# Single-residue replacements in an antibody Fv against aspartate 1-decarboxylase

The target is bacterial aspartate 1-decarboxylase: MMRTIAKSKLHGLRVTATDLNYGGSLTLDADLLKAADLVAGERVQVVNLNNGHRLETYVIEGPAGSGECILNGPAALRGSPGDIVHVISYGLYPDGEDTRGLPKSVVVDESNRPLPG

The starting Fv, numbered sequentially along its heavy (H:) and light (L:) chains, is: VH: DVQLQESGPSLVKPSQTLSLTCSVTGDSISVSSWSWIRKFPGNRLEYMGFVYSDGSTSYNPSLKSRISITRDTSKNQYYLDLNSVTTEDTATYYCANRPLAYWGQGTLVTVSA VL: DIVLTQSPATLSVTPGNSVSLSCRASQSVSIRLHWYQQKSHESPRLLIKYISQSASGIPSRFSGSGSGTDFTLSINSVETEDFGMYFCQQHSEDPWTFGGGTKLEIK

Predicted starting complex, target first:
């Protein structure tokens, strides 16, 4: 049996822009992707703390160090610049695999830079 | 708050290497990306390149054979070396974070015989 | 490289009047267009990000608009502190590039 287990979580990202006229996705700074063990195209959930919306989309890479967190296409209707979101990824793990250390939690500062730790 | 401060010589002779230091306070350079920009006389700005959080670099192709950006995470500093300078490299040099939201004060470097 | 062409090169204005500064990109930059102000002897200051979003602490008389390749910075009722250089900057493709600037000066 395979279980869907939270793999990583980006905590407290600030939405930097929305782009309704782009294909549906979430743009994240490449440094954030690396910190959260994400690759372009990976499925994520986005939870918006300002309005309570939850959505599912895939990530695309934004410029490294930009702090970008952009809600694109239909995702743009689920938030506004300045909103705080969490971004959660999931993995498939065989039953009995040791997942006790998951998810990898990444906290960011007010400029969306990953904090050490 | 993040603060950046450039330091280095204000005068460099042609054919020498221009070397500058950016000292960063209020943030760790090991967790994000950091840039060098210059402003020529006549107000033209050029993005020179940056160093990634893992220490790898990306350079403006116009400078690729002459530019080197390095860092010392223990000192929280990153550096610009520009080789084989000419008078056309006279400019005010800025360090900044990758998004260009925080800039140093700038340092004028004159390349002259 | 994406070329950003700013016009006019110099704009003379009497304080209290409104102005518009133009930036045209050689290809689409999507929403990735910022505006910077640089006064004499100062570092560039971020004014507008992502076409139309005010940066922190920027007076409301500054606004941005545009899409794709054509962008405008508007300054409503120019104040004496607004004189200086204005640059657009794209971060859609590396290397990131700046426009040639518009000098805003007193008429």

All structures and effects on binding described here come from computational prediction rather than measurement.

## 1. L:Arg32Lys

Our calculations indicate that L:Arg32Lys, in CDR-L1, disfavors complex formation. The arginine forms a salt bridge with target Glu68, whereas the lysine variant cannot be placed reliably on the target. Because the charge is conserved, the reach or hydrogen-bonding geometry of arginine may matter. The starting design remains the baseline.

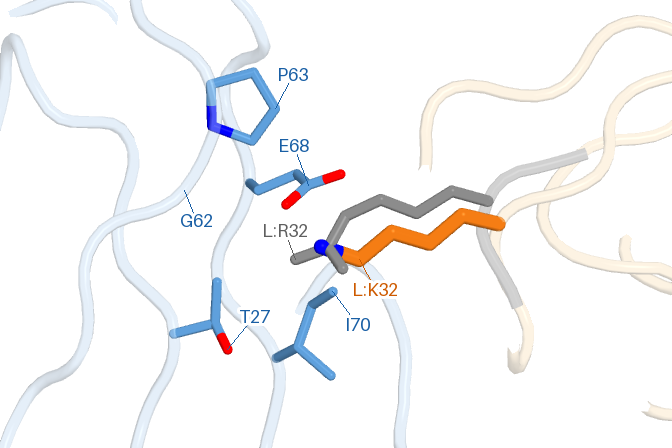
L:Arg32Lys is shown near target Pro63, Glu68 and Ile70, with the old side chain gray, the new one orange and target residues blue. Dashes in these pictures mark polar contacts in a single prediction; some don't hold up in repeat predictions, and the text doesn't count them.

## 2. H:Asp54Arg

If CDR-H2 acquires H:Asp54Arg, the complex is predicted to be less stable. The aspartate pairs with Lys34 on a target helix, and the variant yields no dependable binding arrangement. Reversing the charge probably turns attraction into repulsion, and the baseline keeps aspartate.

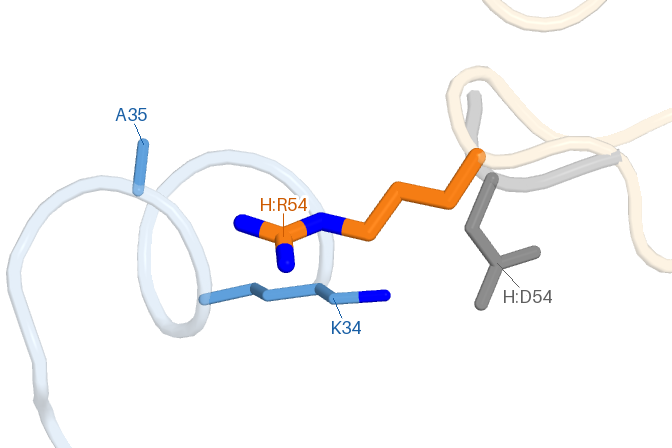
H:Asp54Arg is overlaid on the baseline pose beside target Lys34 and Ala35.

## 3. H:Tyr52Ser

Incorporating H:Tyr52Ser into CDR-H2 is expected to boost affinity. The tyrosine rests against target Ala64, while the serine has no persistent partner. Elsewhere, H:Ser32 gains a hydrogen bond to target Arg113, so removing the ring may let the heavy-chain loops settle more favorably. This variant becomes the baseline.

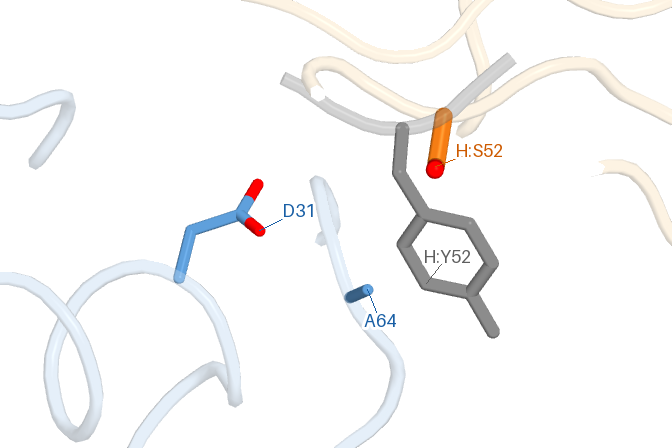
H:Tyr52Ser is shown with target Asp31 and Ala64.

## 4. L:Trp96Tyr

According to our calculations, L:Trp96Tyr in CDR-L3 disfavors association. Either ring only grazes target Pro63. H:Ser53 gains a hydrogen bond to target Asp31, but H:Ser32 loses its bond to target Arg113, suggesting that the tryptophan helps position the heavy-chain loops. The replacement is not retained.

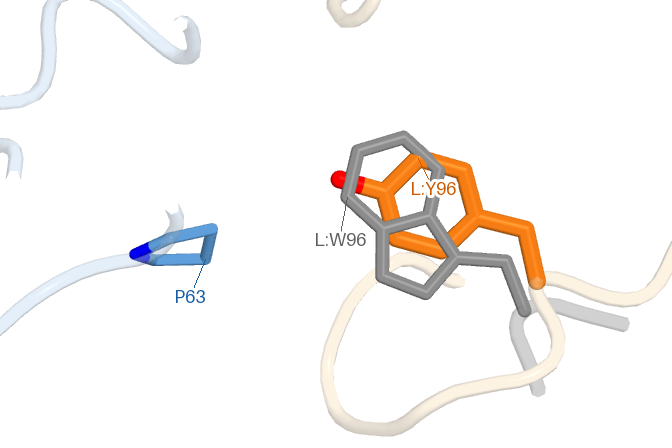
L:Trp96Tyr is shown beside target Pro63.

## 5. H:Val31Ser

With H:Val31Ser in CDR-H1, the modelled complex is about as stable as before. The valine makes no sustained target contact in this baseline, and the serine only brushes target Arg113, consistent with a peripheral position. Valine stays.

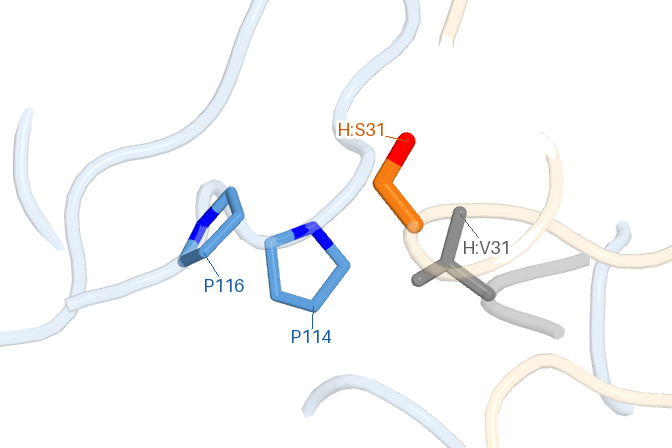
H:Val31Ser is shown with target Pro114 and Pro116.

## 6. H:Ser32Leu

Introducing H:Ser32Leu into CDR-H1 reduces predicted affinity. The serine hydrogen-bonds to target Arg113, whereas leucine simply lies against it. The larger side chain may crowd this part of the interface, and the baseline is unchanged.

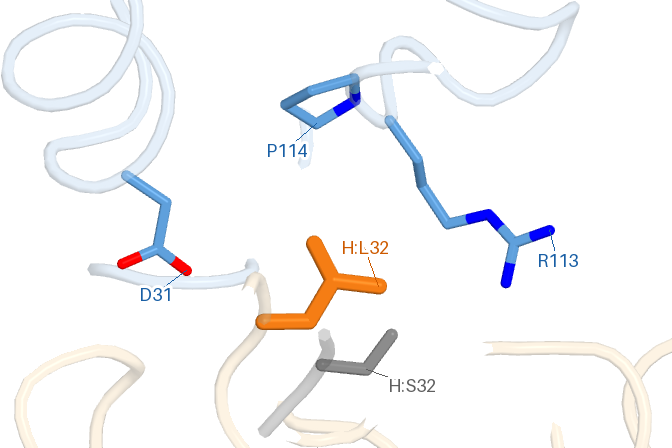
H:Ser32Leu is shown with target Asp31, Arg113 and Pro114.

## 7. H:Ser33Thr

Our calculations indicate that H:Ser33Thr, in CDR-H1, is roughly neutral toward complex formation. The serine makes glancing contact with target Asp31 and Gly65, while threonine forms a hydrogen bond to that aspartate. The bond may do little more than repay the cost of displacing water from both groups. Serine is kept.

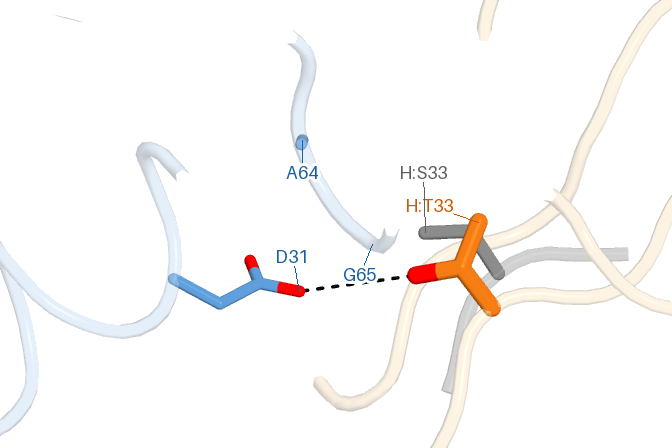
H:Ser33Thr is shown with target Asp31, Ala64 and Gly65.

## 8. H:Ser53Ile

If CDR-H2 acquires H:Ser53Ile, the complex is predicted to be more stable. The serine scarcely reaches Asp31 on the target helix, whereas isoleucine packs against it, and L:Arg32 now also rests on target Pro63. A closer fit is the likely benefit, since even a charged residue offers carbon atoms for packing. The replacement joins H:Tyr52Ser in the baseline.

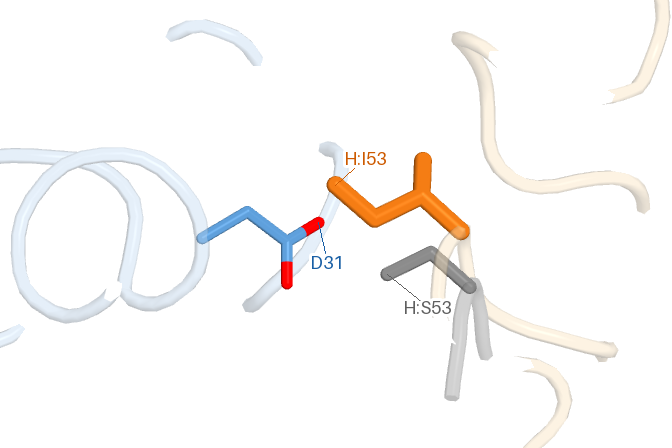
H:Ser53Ile is shown beside target Asp31.

## 9. H:Arg98Tyr

Incorporating H:Arg98Tyr into CDR-H3 is expected to reduce affinity sharply. The arginine hydrogen-bonds to the backbone of target Ala64 and lies against Gly65 in the same loop. With tyrosine, the placement of the Fv becomes uncertain. A rigid ring probably cannot follow this backbone as a long, flexible donor can, and arginine is retained.

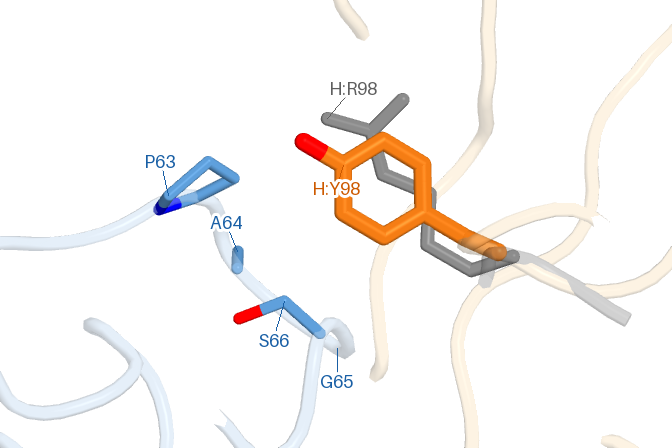
H:Arg98Tyr is shown with target Pro63, Ala64, Gly65 and Ser66.

## 10. L:His91Lys

By our calculations, L:His91Lys in CDR-L3 has little effect on association. The histidine hydrogen-bonds to target Glu68, while lysine, despite its charge, only skims target Pro63. L:Arg32 also loses its packing against that proline. The contacts do not explain why these losses are tolerated. The baseline keeps histidine.

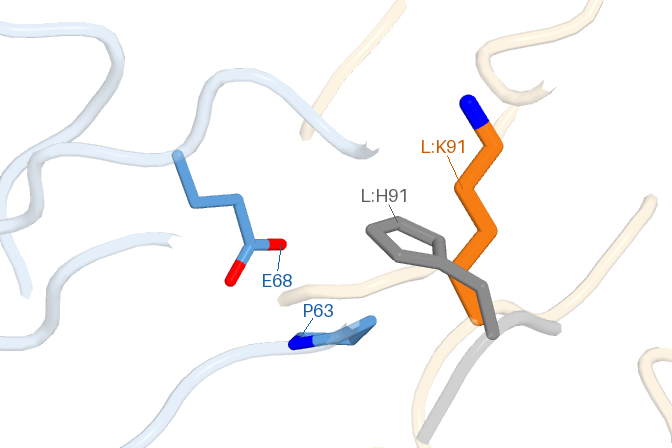
L:His91Lys is shown with target Pro63 and Glu68.

## 11. H:Ser32Gly

With H:Ser32Gly in CDR-H1, the modelled complex is more stable. The serine's hydrogen bond to target Arg113 gives way to marginal contact, so direct interactions do not account for the gain. Taken with the leucine variant, this suggests that small size or backbone freedom matters more here than the bond. Glycine enters the baseline.

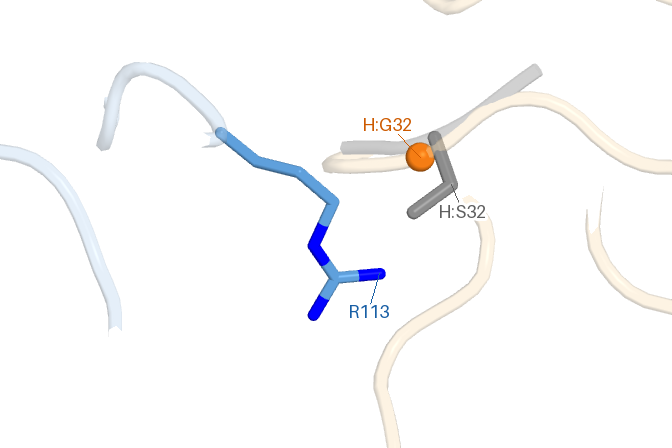
H:Ser32Gly is shown beside target Arg113.

## 12. L:Ile31Gln

Introducing L:Ile31Gln into CDR-L1 greatly reduces predicted affinity. The isoleucine sits against the target strand residues Asp19 and Ile70, whereas glutamine hydrogen-bonds to the backbone of target Thr18.

Elsewhere, H:Ser33 gains a hydrogen bond to target Asp31 and H:Pro99 meets target Gly65, but L:Arg32 loses its packing on target Pro63 and H:Asp27 approaches the like-charged target Asp109. The new contacts apparently cannot offset the lost nonpolar packing and possible repulsion. Isoleucine stays.

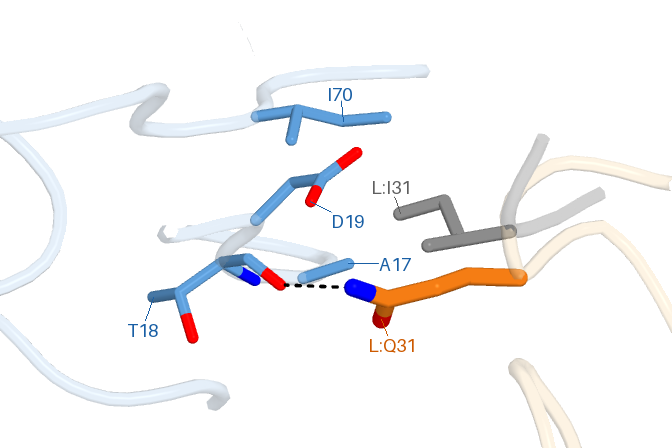
L:Ile31Gln is shown with target Ala17, Thr18, Asp19 and Ile70.

## 13. H:Asp27Phe

Our calculations indicate that H:Asp27Phe, in CDR-H1, strongly disfavors complex formation. The aspartate forms a salt bridge with target Arg113, and phenylalanine packs against the same residue. Aromatic rings can pair well with arginine, but an opposite charge appears much more valuable here. The baseline is unchanged.

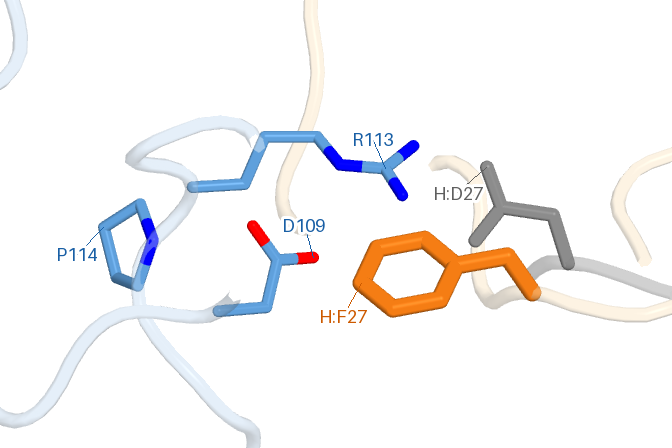
H:Asp27Phe is shown with target Asp109, Arg113 and Pro114.

## 14. H:Trp34Ala

If CDR-H1 acquires H:Trp34Ala, the complex is predicted to be far less stable. The tryptophan only grazes target Arg113, and alanine has no lasting target contact.

The wider interface shifts, however. H:Arg98 gives up target Ala64 and Gly65 for a hydrogen bond to target Ser111, and L:Arg32 no longer rests on target Pro63. H:Phe50 and H:Asp54 gain packing against target Ala64 and Lys34, respectively. The tryptophan probably supports the binding loops from within the domain, and it is retained.

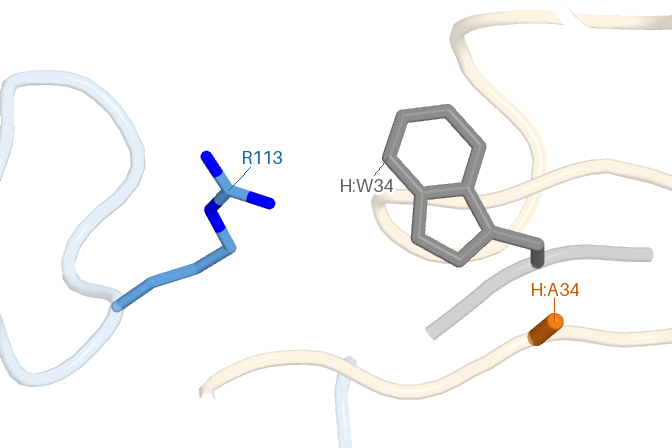
H:Trp34Ala is shown with target Arg113.

## 15. H:Gly32Trp

Incorporating H:Gly32Trp into CDR-H1 is expected to reduce affinity. The tryptophan lies against target Arg113, which glycine hardly reaches, but H:Asp27 now sits near the negative charge of target Asp109. As with leucine, bulk at this position seems to disturb the local fit. Glycine is kept.

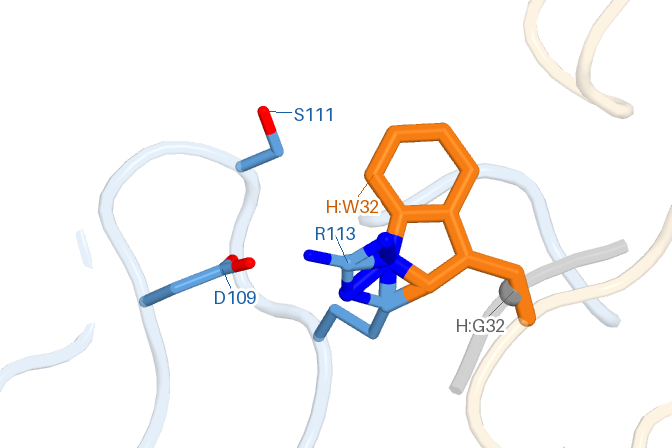
H:Gly32Trp is shown with target Asp109, Ser111 and Arg113.

## Final design and target preferences

The best design carries H:Tyr52Ser, H:Ser53Ile and H:Ser32Gly, and its predicted binding is far better than that of the starting Fv.

Its sequence is: VH: DVQLQESGPSLVKPSQTLSLTCSVTGDSISVGSWSWIRKFPGNRLEYMGFVSIDGSTSYNPSLKSRISITRDTSKNQYYLDLNSVTTEDTATYYCANRPLAYWGQGTLVTVSA VL: DIVLTQSPATLSVTPGNSVSLSCRASQSVSIRLHWYQQKSHESPRLLIKYISQSASGIPSRFSGSGSGTDFTLSINSVETEDFGMYFCQQHSEDPWTFGGGTKLEIK

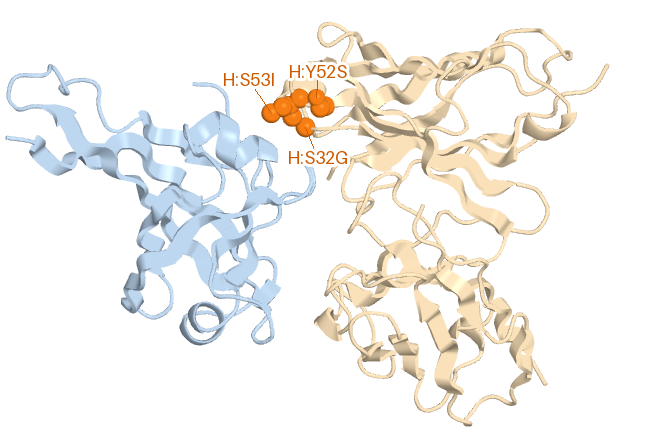
The final complex is shown with the target pale blue, the binder pale orange and the side chains that differ from the start as orange spheres.

The predictions favor complementary charges, with H:Asp27 facing target Arg113, H:Asp54 facing target Lys34 and L:Arg32 facing target Glu68. They also favor the long hydrogen-bond donor H:Arg98 along target Ala64 and Gly65, and the nonpolar L:Ile31 against target Asp19 and Ile70. L:Tyr50 and L:Gln53 add hydrogen bonds to target Glu68 and the target Thr16 backbone, respectively, although no variant tests their importance.

Around these contacts, the preferred side chains are small at H:32 and H:52, and branched and nonpolar at H:53, beside target Asp31. H:Trp34 and L:Trp96 appear worth preserving despite little direct contact, while H:31, H:33 and L:91 each tolerate the replacement tried.

The predictions argue against removing or reversing the paired charges, substituting lysine at L:32 or tyrosine at H:98, adding bulk at H:32, and trading packing at L:31 for a polar bond. Against this target, an added contact improves predicted binding only in some cases, so each is best judged together with the shifts it brings elsewhere in the interface.